# Reshaping a nanobody against a HEPN domain protein

The starting design was a nanobody that sat against a largely helical surface of its target, a HEPN domain-containing protein from Hyphomicrobiales.

Target sequence: MIGYRMQEFLQKTAGGYLLEEGDIKEATFILHQAIEQAYSTFLLVTTNYSPSSHNLKFLRRLSEGQRSELAKAWPQDQQRYKAWFNIVNEAYVKARYSPHFDITEEALRWLLKQANALIDEIEKICAVQLKKMSEAR

Starting nanobody: QVQLQESGGGLVQAGGSLRLSCAASGNIFSFFFIGWYRQAPGKEREFVAAIGFSGTTSYADSVKGRFTISRDNAKNTVYLQMNSLKPEDTAVYYCASIKTKYWGQGTQVTVSS

Predicted structure:
């Protein structure tokens, strides 16, 4: 599982291609890992600590506590958006191993869009922090 | 485990250019930021440049405007284009992810006057 597969799935989704069921489950698992890595990196860079957790709700809460602007990646104005975040949070355990794990293409497209927005914001924050750390030396 | 391999170093005259490569292999869940660092003899290792997954860059002031970091996610490779090289840029150059605890062999860059 690697970052180029995340870019590949973003390109397929942007091109309007239908994903096969196996591709949807794998994309959702990769998406979980991308979000986890984004929050983990953010916490390491901004607090010098990153907990060993696969729980996206936990990582999100810690990260938004450090920088509240990260909350914008996860709109809460519709109940389906909350449900879709819960689906990706479950993907670490369920996407590859549970026959009952299911996600619509609409939900996956939304999650990919929001994850990309989160990644972009985290990168901006981290780039500023890394430069500050290099100047203090 | 992600493994990073530096290459592209060499001997170059002042004012010249080199392009360093950092090829990643293995599991790259720590791919979010990859950076270049350098260490000259008798000096501490210092930050040079970093690039995020989406292309956001950061540079040390000493190299800004002369060095360009770039990323090819399809090849899982990060590049450092070094232009207008100075003798002060002479060092062993290392690539590492932000989460890396261990350093590789690096690649030697020697800039002669």
């Amino acid at each position: 599982m690697i970052g180029y597969r995340m870019q590949e799935f973003l390109q397929k989704t942007a091109g309007g291609y239908l994903l096969e069921e196996g591709d949807i489950k794998e994309a959702t698992f990769i998406l979980h890992q991308a979000i986890e890595q984004a929050y983990s990196t953010f916490l390491l860079v901004t607090t010098n600590y990153s907990p060993s957790s696969h729980n996206l709700k936990f990582l999100r809460r810690l990260s938004e506590g450090q920088r509240s602007e990260l909350a914008k990646a996860w709109p809460q104005d519709q109940q389906r958006y909350k449900a879709w975040f819960n689906i990706v949070n479950e993907a670490y355990v369920k996407a590859r191993y549970s026959p009952h794990f299911d996600i619509t293409e609409e939900a996956l497209r939304w999650l990919l869009k929001q994850a990309n927005a989160l990644i972009d914001e985290i990168e901006k924050i981290c780039a500023v922090q890394l430069k500050k750390m290099s100047e203090a030396r | 485990q992600v493994q990073l391999q530096e290459s592209g170093g060499g001997l170059v005259q002042a004012g010249g250019s080199l392009r360093l490569s950092c090829a990643a292999s293995g599991n790259i869940f720590s791919f979010f930021f990859i950076g270049w660092y350098r260490q000259a003899p008798g000096k501490e290792r210092e930050f040079v440049a970093a690039i995020g997954f989406s292309g956001t860059t950061s540079y040390a002031d000493s190299v800004k405007g002369r060095f360009t970091i770039s990323r090819d996610n399809a090849k899982n490779t990060v590049y450092l284009q070094m232009n207008s090289l100075k003798p002060e840029d002479t060092a062993v150059y290392y690539c590492a992810s932000i989460k890396t605890k261990y350093w590789g062999q690096g690649t030697q860059v020697t800039v002669s006057s």

In CDR1, F32 and F33 covered a mostly nonpolar patch that included target A38, I119, C126 and L130. CDR2 gripped target E123 through hydrogen bonds from F53, S54 and T56. In CDR3, I98 rested on target V45 and L130, while K99 reached target Q37 and S40. Framework D61 added a salt bridge to target K131.

Numbering is sequential along each chain, without an antibody scheme. All structures and effects on binding were computed, and none has been checked by experiment. Each round modified the baseline, the best design up to that point.

## Round 1: S54→R/S58→V

Together, S54→R/S58→V in CDR2 were predicted to boost binding, and both entered the baseline. S54 had hydrogen-bonded to target D120; the longer, positively charged arginine formed a salt bridge there and also reached target N116 and I119. V58 gave up serine's hydrogen bond to target A127 but nestled against A127 and K131. Either substitution could have supplied the gain.

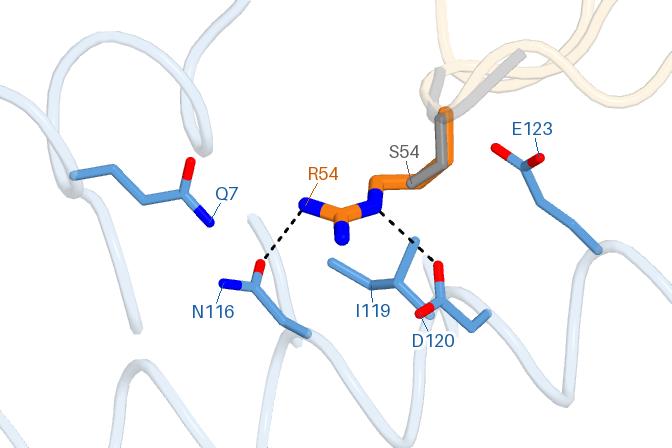
S54→R, with the old side chain gray, the new one orange, and target residues including N116, D120 and E123 blue. In every panel, a dashed line is a polar contact in that particular model; the text counts only contacts that most of the models share.

## Round 2: R54→S/K99→L

R54→S/K99→L came out behind in the prediction. Serine surrendered the salt bridge to target D120. In CDR3, leucine lay against target T41 and V45 but could not replace lysine's hydrogen bonds to target Q37 and S40. Both polar losses may have contributed.

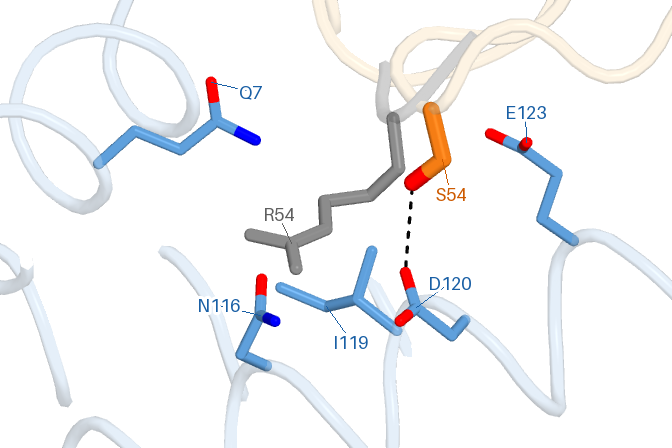
R54→S beside target N116, I119 and D120.

## Round 3: I28→V

I28→V in CDR1 left predicted binding about the same and was not kept. Isoleucine had touched target M1 and I2, whereas the shorter valine reached only I2. Contact with the very tip of the target chain appeared to matter little.

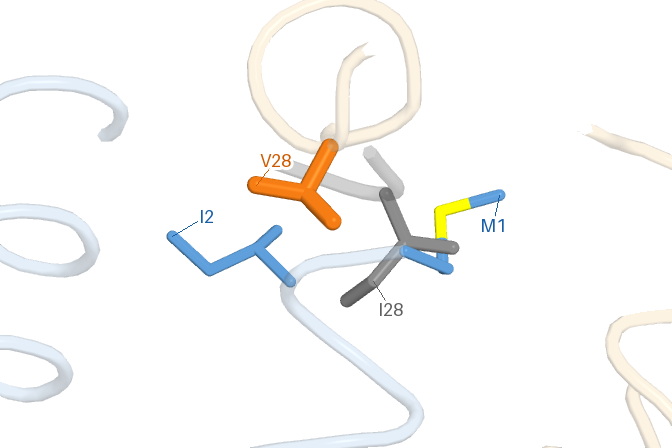
I28→V near target M1 and I2.

## Round 4: F29→I

The prediction was essentially unchanged by F29→I, so the baseline stood. Isoleucine preserved this CDR1 position's contacts with target I2, Q33 and Q37 while losing target I30, suggesting that an aromatic ring was unnecessary here.

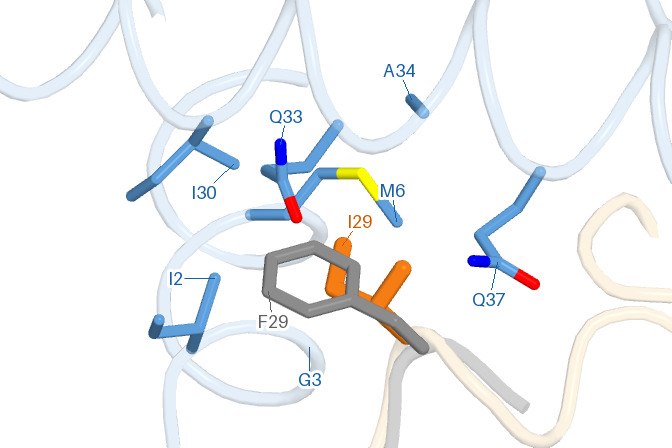
F29→I among target I2, I30, Q33 and Q37.

## Round 5: F29→Y/F32→V

The CDR1 pair F29→Y/F32→V was expected to hurt binding. Y29 retained only target Q37. F32 had fitted among target A38, T41, I119 and E123, but valine merely grazed T41. Vacating that patch was a plausible cause, although the tyrosine's effect could not be separated.

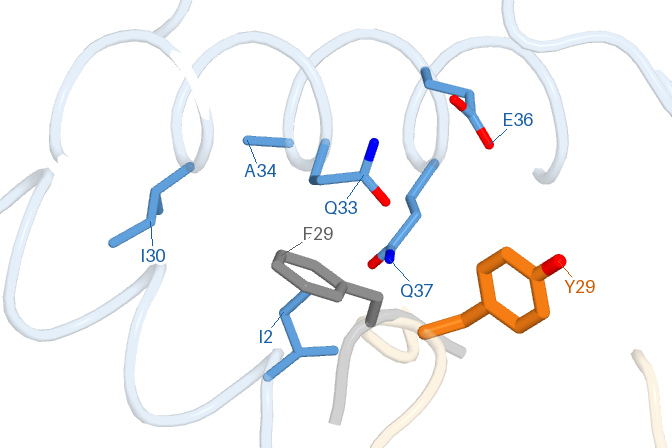
F29→Y with target I2, I30, Q33 and Q37.

## Round 6: R54→S/V58→G

R54→S/V58→G came out far behind in the prediction, and the nanobody could not be placed reliably. The variant lacked both the arginine that had paired with target D120 and the valine that had covered target A127 and K131. It differed from the starting design only by glycine at 58, hinting that this position needed a side chain for packing or backbone stability.

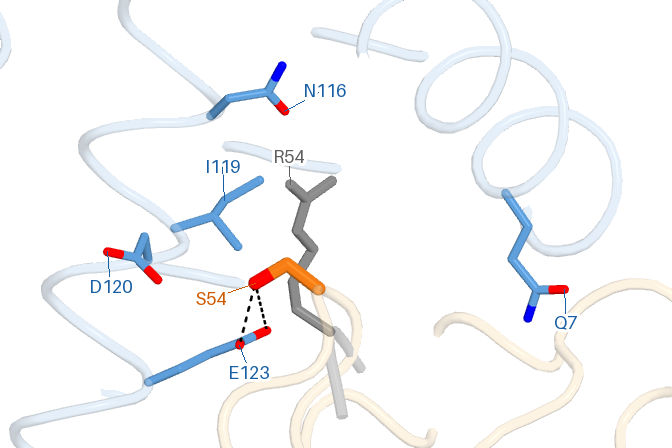
R54→S near target N116, D120 and E123.

## Round 7: F32→A/R54→L

F32→A/R54→L was predicted to diminish binding sharply. Alanine left only a glancing contact with target T41, although neighboring binder F31 picked up target A34, Q37 and I119. L54 still lay along target I119, D120 and E123, but without the salt bridge or the hydrogen bond to target N116. The new packing apparently could not offset the combined losses.

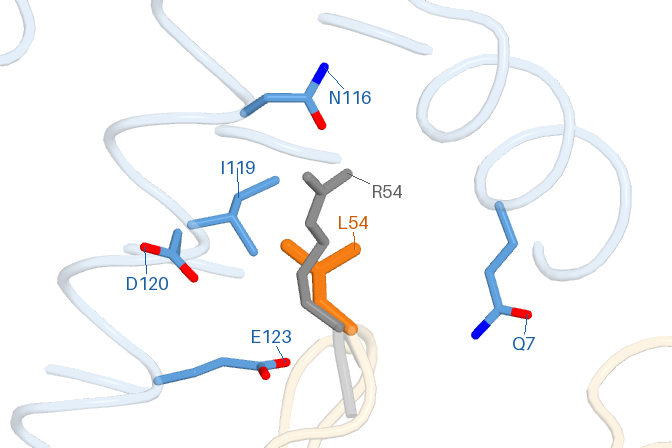
R54→L alongside target N116, I119, D120 and E123.

## Round 8: F33→N/G55→F

With F33→N/G55→F, the design fell far behind in the prediction and had no dependable bound arrangement. In CDR1, F33 had covered target T41, E123, C126 and L130, while G55 in CDR2 had only skimmed target E123. Polar asparagine may have suited that patch poorly, or a bulky ring replacing glycine may have distorted CDR2.

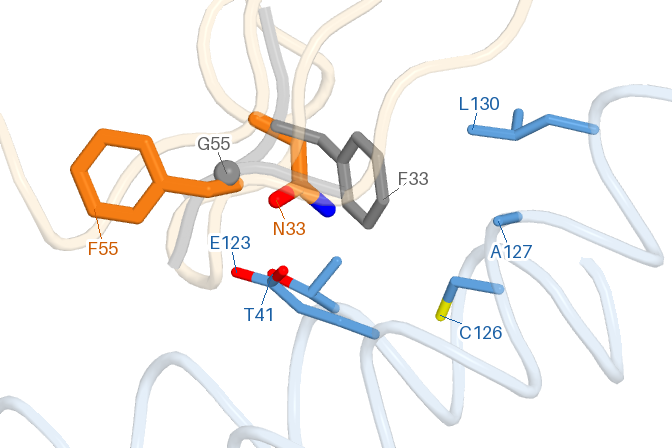
F33→N/G55→F overlaid on the baseline pose, with target T41, E123, C126 and L130.

## Round 9: F33→D

On its own, F33→D was expected to hurt binding severely. No trustworthy pose emerged, so the explanation rested on the old contacts: aspartate would probably have buried a negative charge beside target C126 and L130, close to the similarly charged E123.

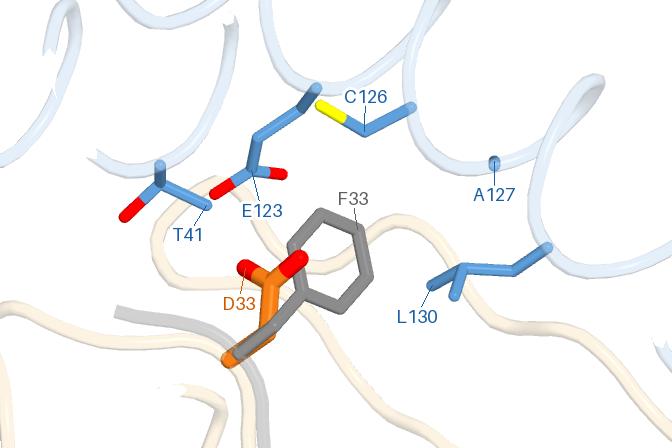
F33→D superimposed on the baseline pose, near target E123, C126 and L130.

## Round 10: S30→Y

S30→Y in CDR1 made no appreciable difference to the prediction and was set aside. Serine and tyrosine alike only brushed target Q37, so the added ring seemed to find no useful surface.

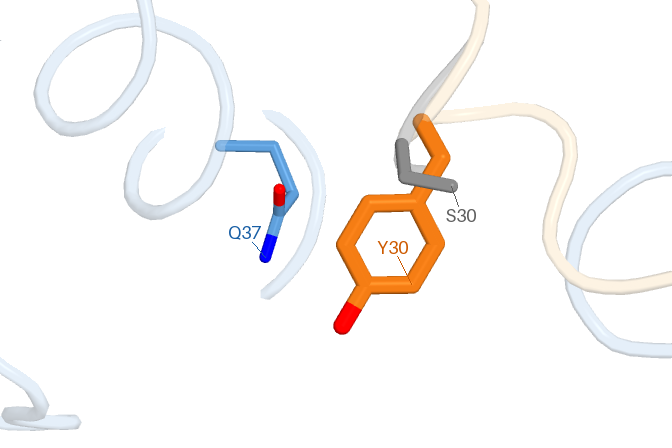
S30→Y next to target Q37.

## Round 11: F29→P

F29→P finished level with the baseline in the prediction and was not adopted. Proline abandoned the ring's contacts with target I2, I30, Q33 and Q37, scarcely reaching target M6. Binder F53 meanwhile met target Q7 and L10. Either that compensated, or the original contacts had contributed little.

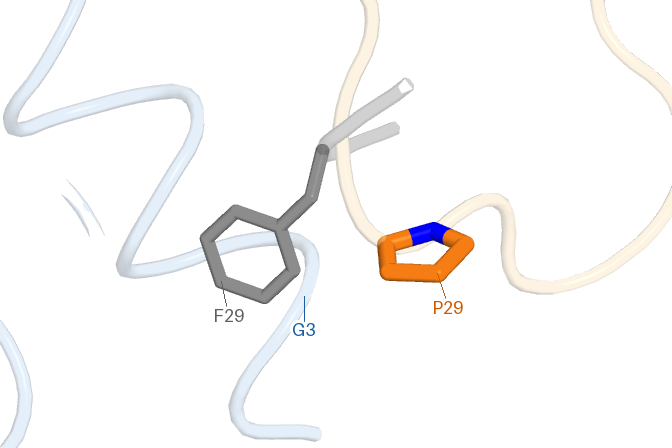
F29→P near target G3, with the old binder laid onto the new pose.

## Round 12: F53→L

Predicted binding held steady with F53→L in CDR2, and phenylalanine stayed. Leucine lost the packing against target I2 and G3 but preserved the backbone hydrogen bond to target E123, which needed no aromatic side chain.

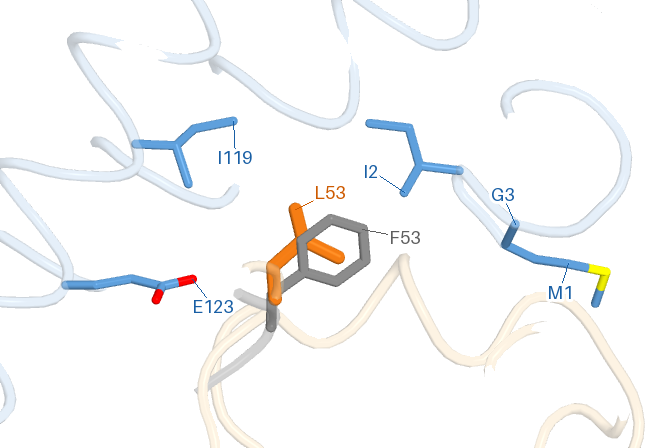
F53→L with target I2, G3 and E123.

## Round 13: F33→L

F33→L came out ahead in the prediction and joined the baseline. Leucine maintained contact with target T41, C126 and L130 but no longer pressed on target E123. Binder Y59 also lost a backbone hydrogen bond to target K131. A smaller hydrophobic residue may have fitted more comfortably, though the contacts alone did not explain the gain.

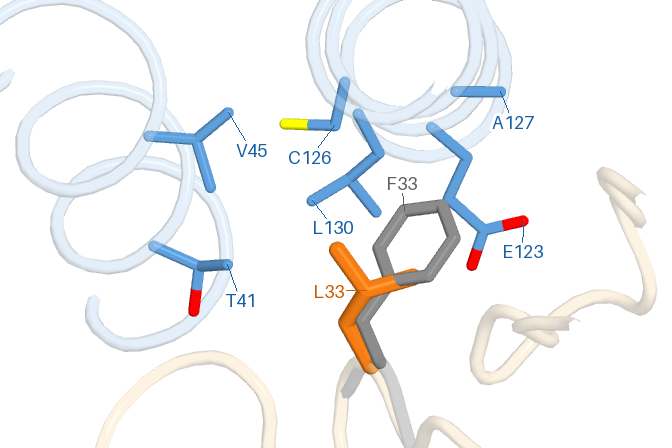
F33→L among target T41, E123, C126 and L130.

## Round 14: K99→S/T100→K

The CDR3 substitutions K99→S/T100→K were expected to help binding, and both were carried forward. K99 had hydrogen-bonded to target Q37 and S40; serine bonded to target T41 instead. Position 100, previously without a steady partner, took over Q37, and binder K101 settled against target L44. The benefit may have come from engaging more of the loop.

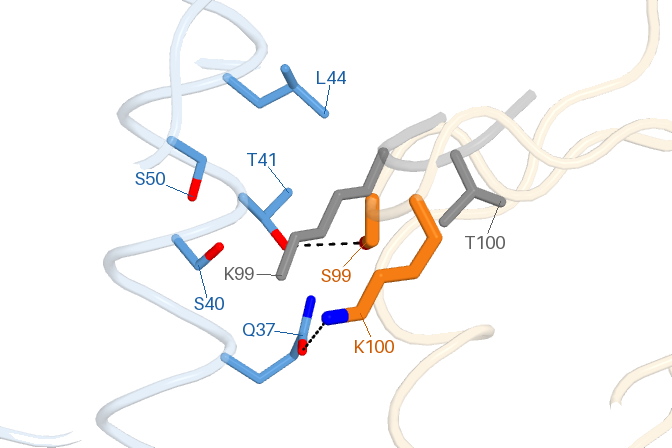
K99→S/T100→K facing target Q37, S40, T41 and L44.

## Round 15: V58→L

V58→L was predicted to diminish binding greatly, leaving the nanobody's placement uncertain. Valine had sat against target A127 and K131. Leucine is also hydrophobic but extends farther, so it may have crowded a closely fitting site.

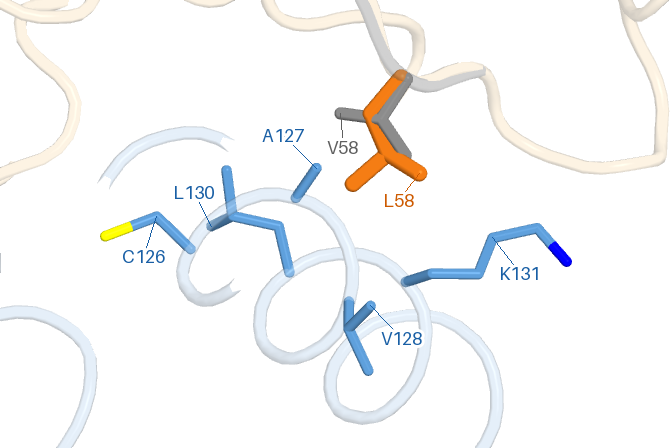
V58→L overlaid on the baseline pose, beside target A127 and K131.

## Round 16: R54→S/T56→I

R54→S/T56→I put the design far behind in the prediction, with no reliable complex to inspect. Serine could not reproduce the salt bridge to target D120, and isoleucine lacked the hydroxyl that T56 had offered target E123. Weakening both holds on this acidic stretch probably unsettled CDR2.

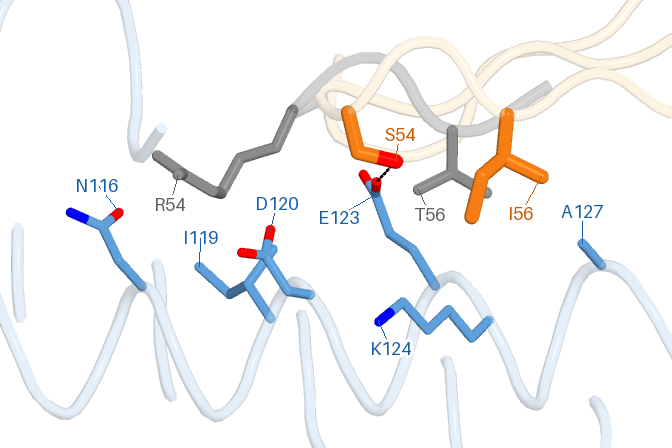
R54→S/T56→I with target N116, D120 and E123.

## Round 17: F32→L

F32→L was roughly neutral in the prediction and was not retained. In this baseline, phenylalanine contacted target Q37, A38 and I119; leucine contacted target A38 and T41. A fairly large aliphatic side chain seemed an adequate stand-in for the ring.

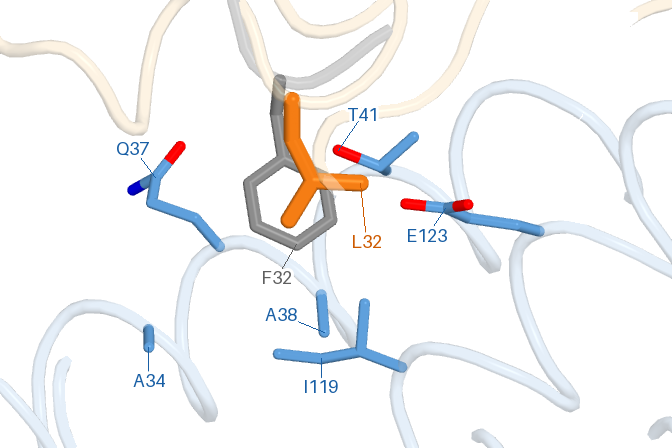
F32→L amid target Q37, A38, T41 and I119.

## Round 18: F32→L/T56→S

F32→L/T56→S was expected to hurt binding substantially. L32 touched only target A38. S56 still hydrogen-bonded to target E123 but lost threonine's packing and backbone hydrogen bond there. Because F32→L alone had been neutral, the comparison implicated T56→S, at least alongside leucine. Threonine's methyl group may have helped hold the loop in position.

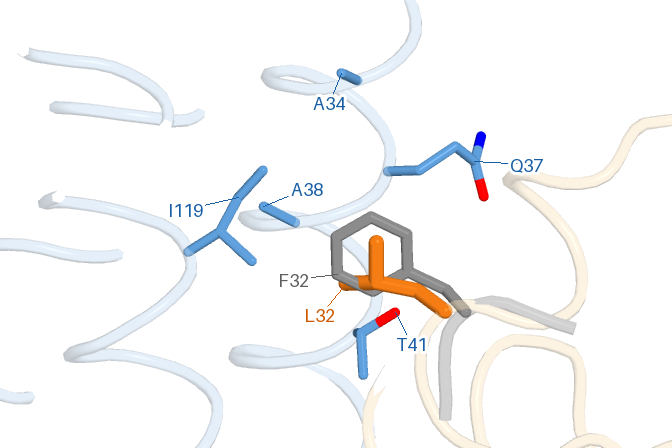
F32→L near target A38, T41 and I119.

## The resulting design

The best design was the baseline from round 14, carrying F33→L/S54→R/S58→V/K99→S/T100→K. It came out far ahead of the start in the prediction, with a confidently modeled interface.

Final nanobody: QVQLQESGGGLVQAGGSLRLSCAASGNIFSFFLIGWYRQAPGKEREFVAAIGFRGTTVYADSVKGRFTISRDNAKNTVYLQMNSLKPEDTAVYYCASISKKYWGQGTQVTVSS

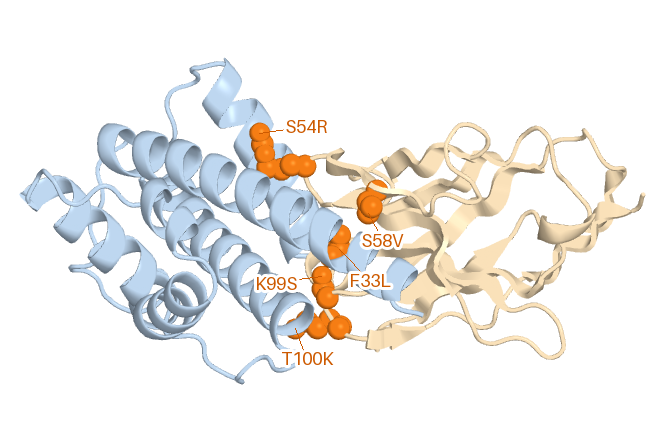
The whole complex, with the target pale blue, the binder pale orange and the substituted side chains as orange spheres.

## What the target wants from a binder

The predictions favored a CDR2 matched to the acidic stretch at target D120 and E123: arginine at binder position 54, threonine at 56, and backbone hydrogen bonds to E123. Nearby, compact valine at 58 suited target A127 and K131. In CDR1, they favored phenylalanine or leucine at 32 against target A38, and leucine at 33 against target T41 and C126. In CDR3, the S99 and K100 pair supplied hydrogen bonds to target T41 and Q37. Binder positions 28, 29, 30 and 53 tolerated the single substitutions tried.

The clearest things to avoid were aspartate at 33 and leucine at 58. On the less direct evidence of paired substitutions, the predictions also disfavored small residues at 32, glycine at 58, asparagine at 33 combined with phenylalanine at 55, and giving up R54 or T56.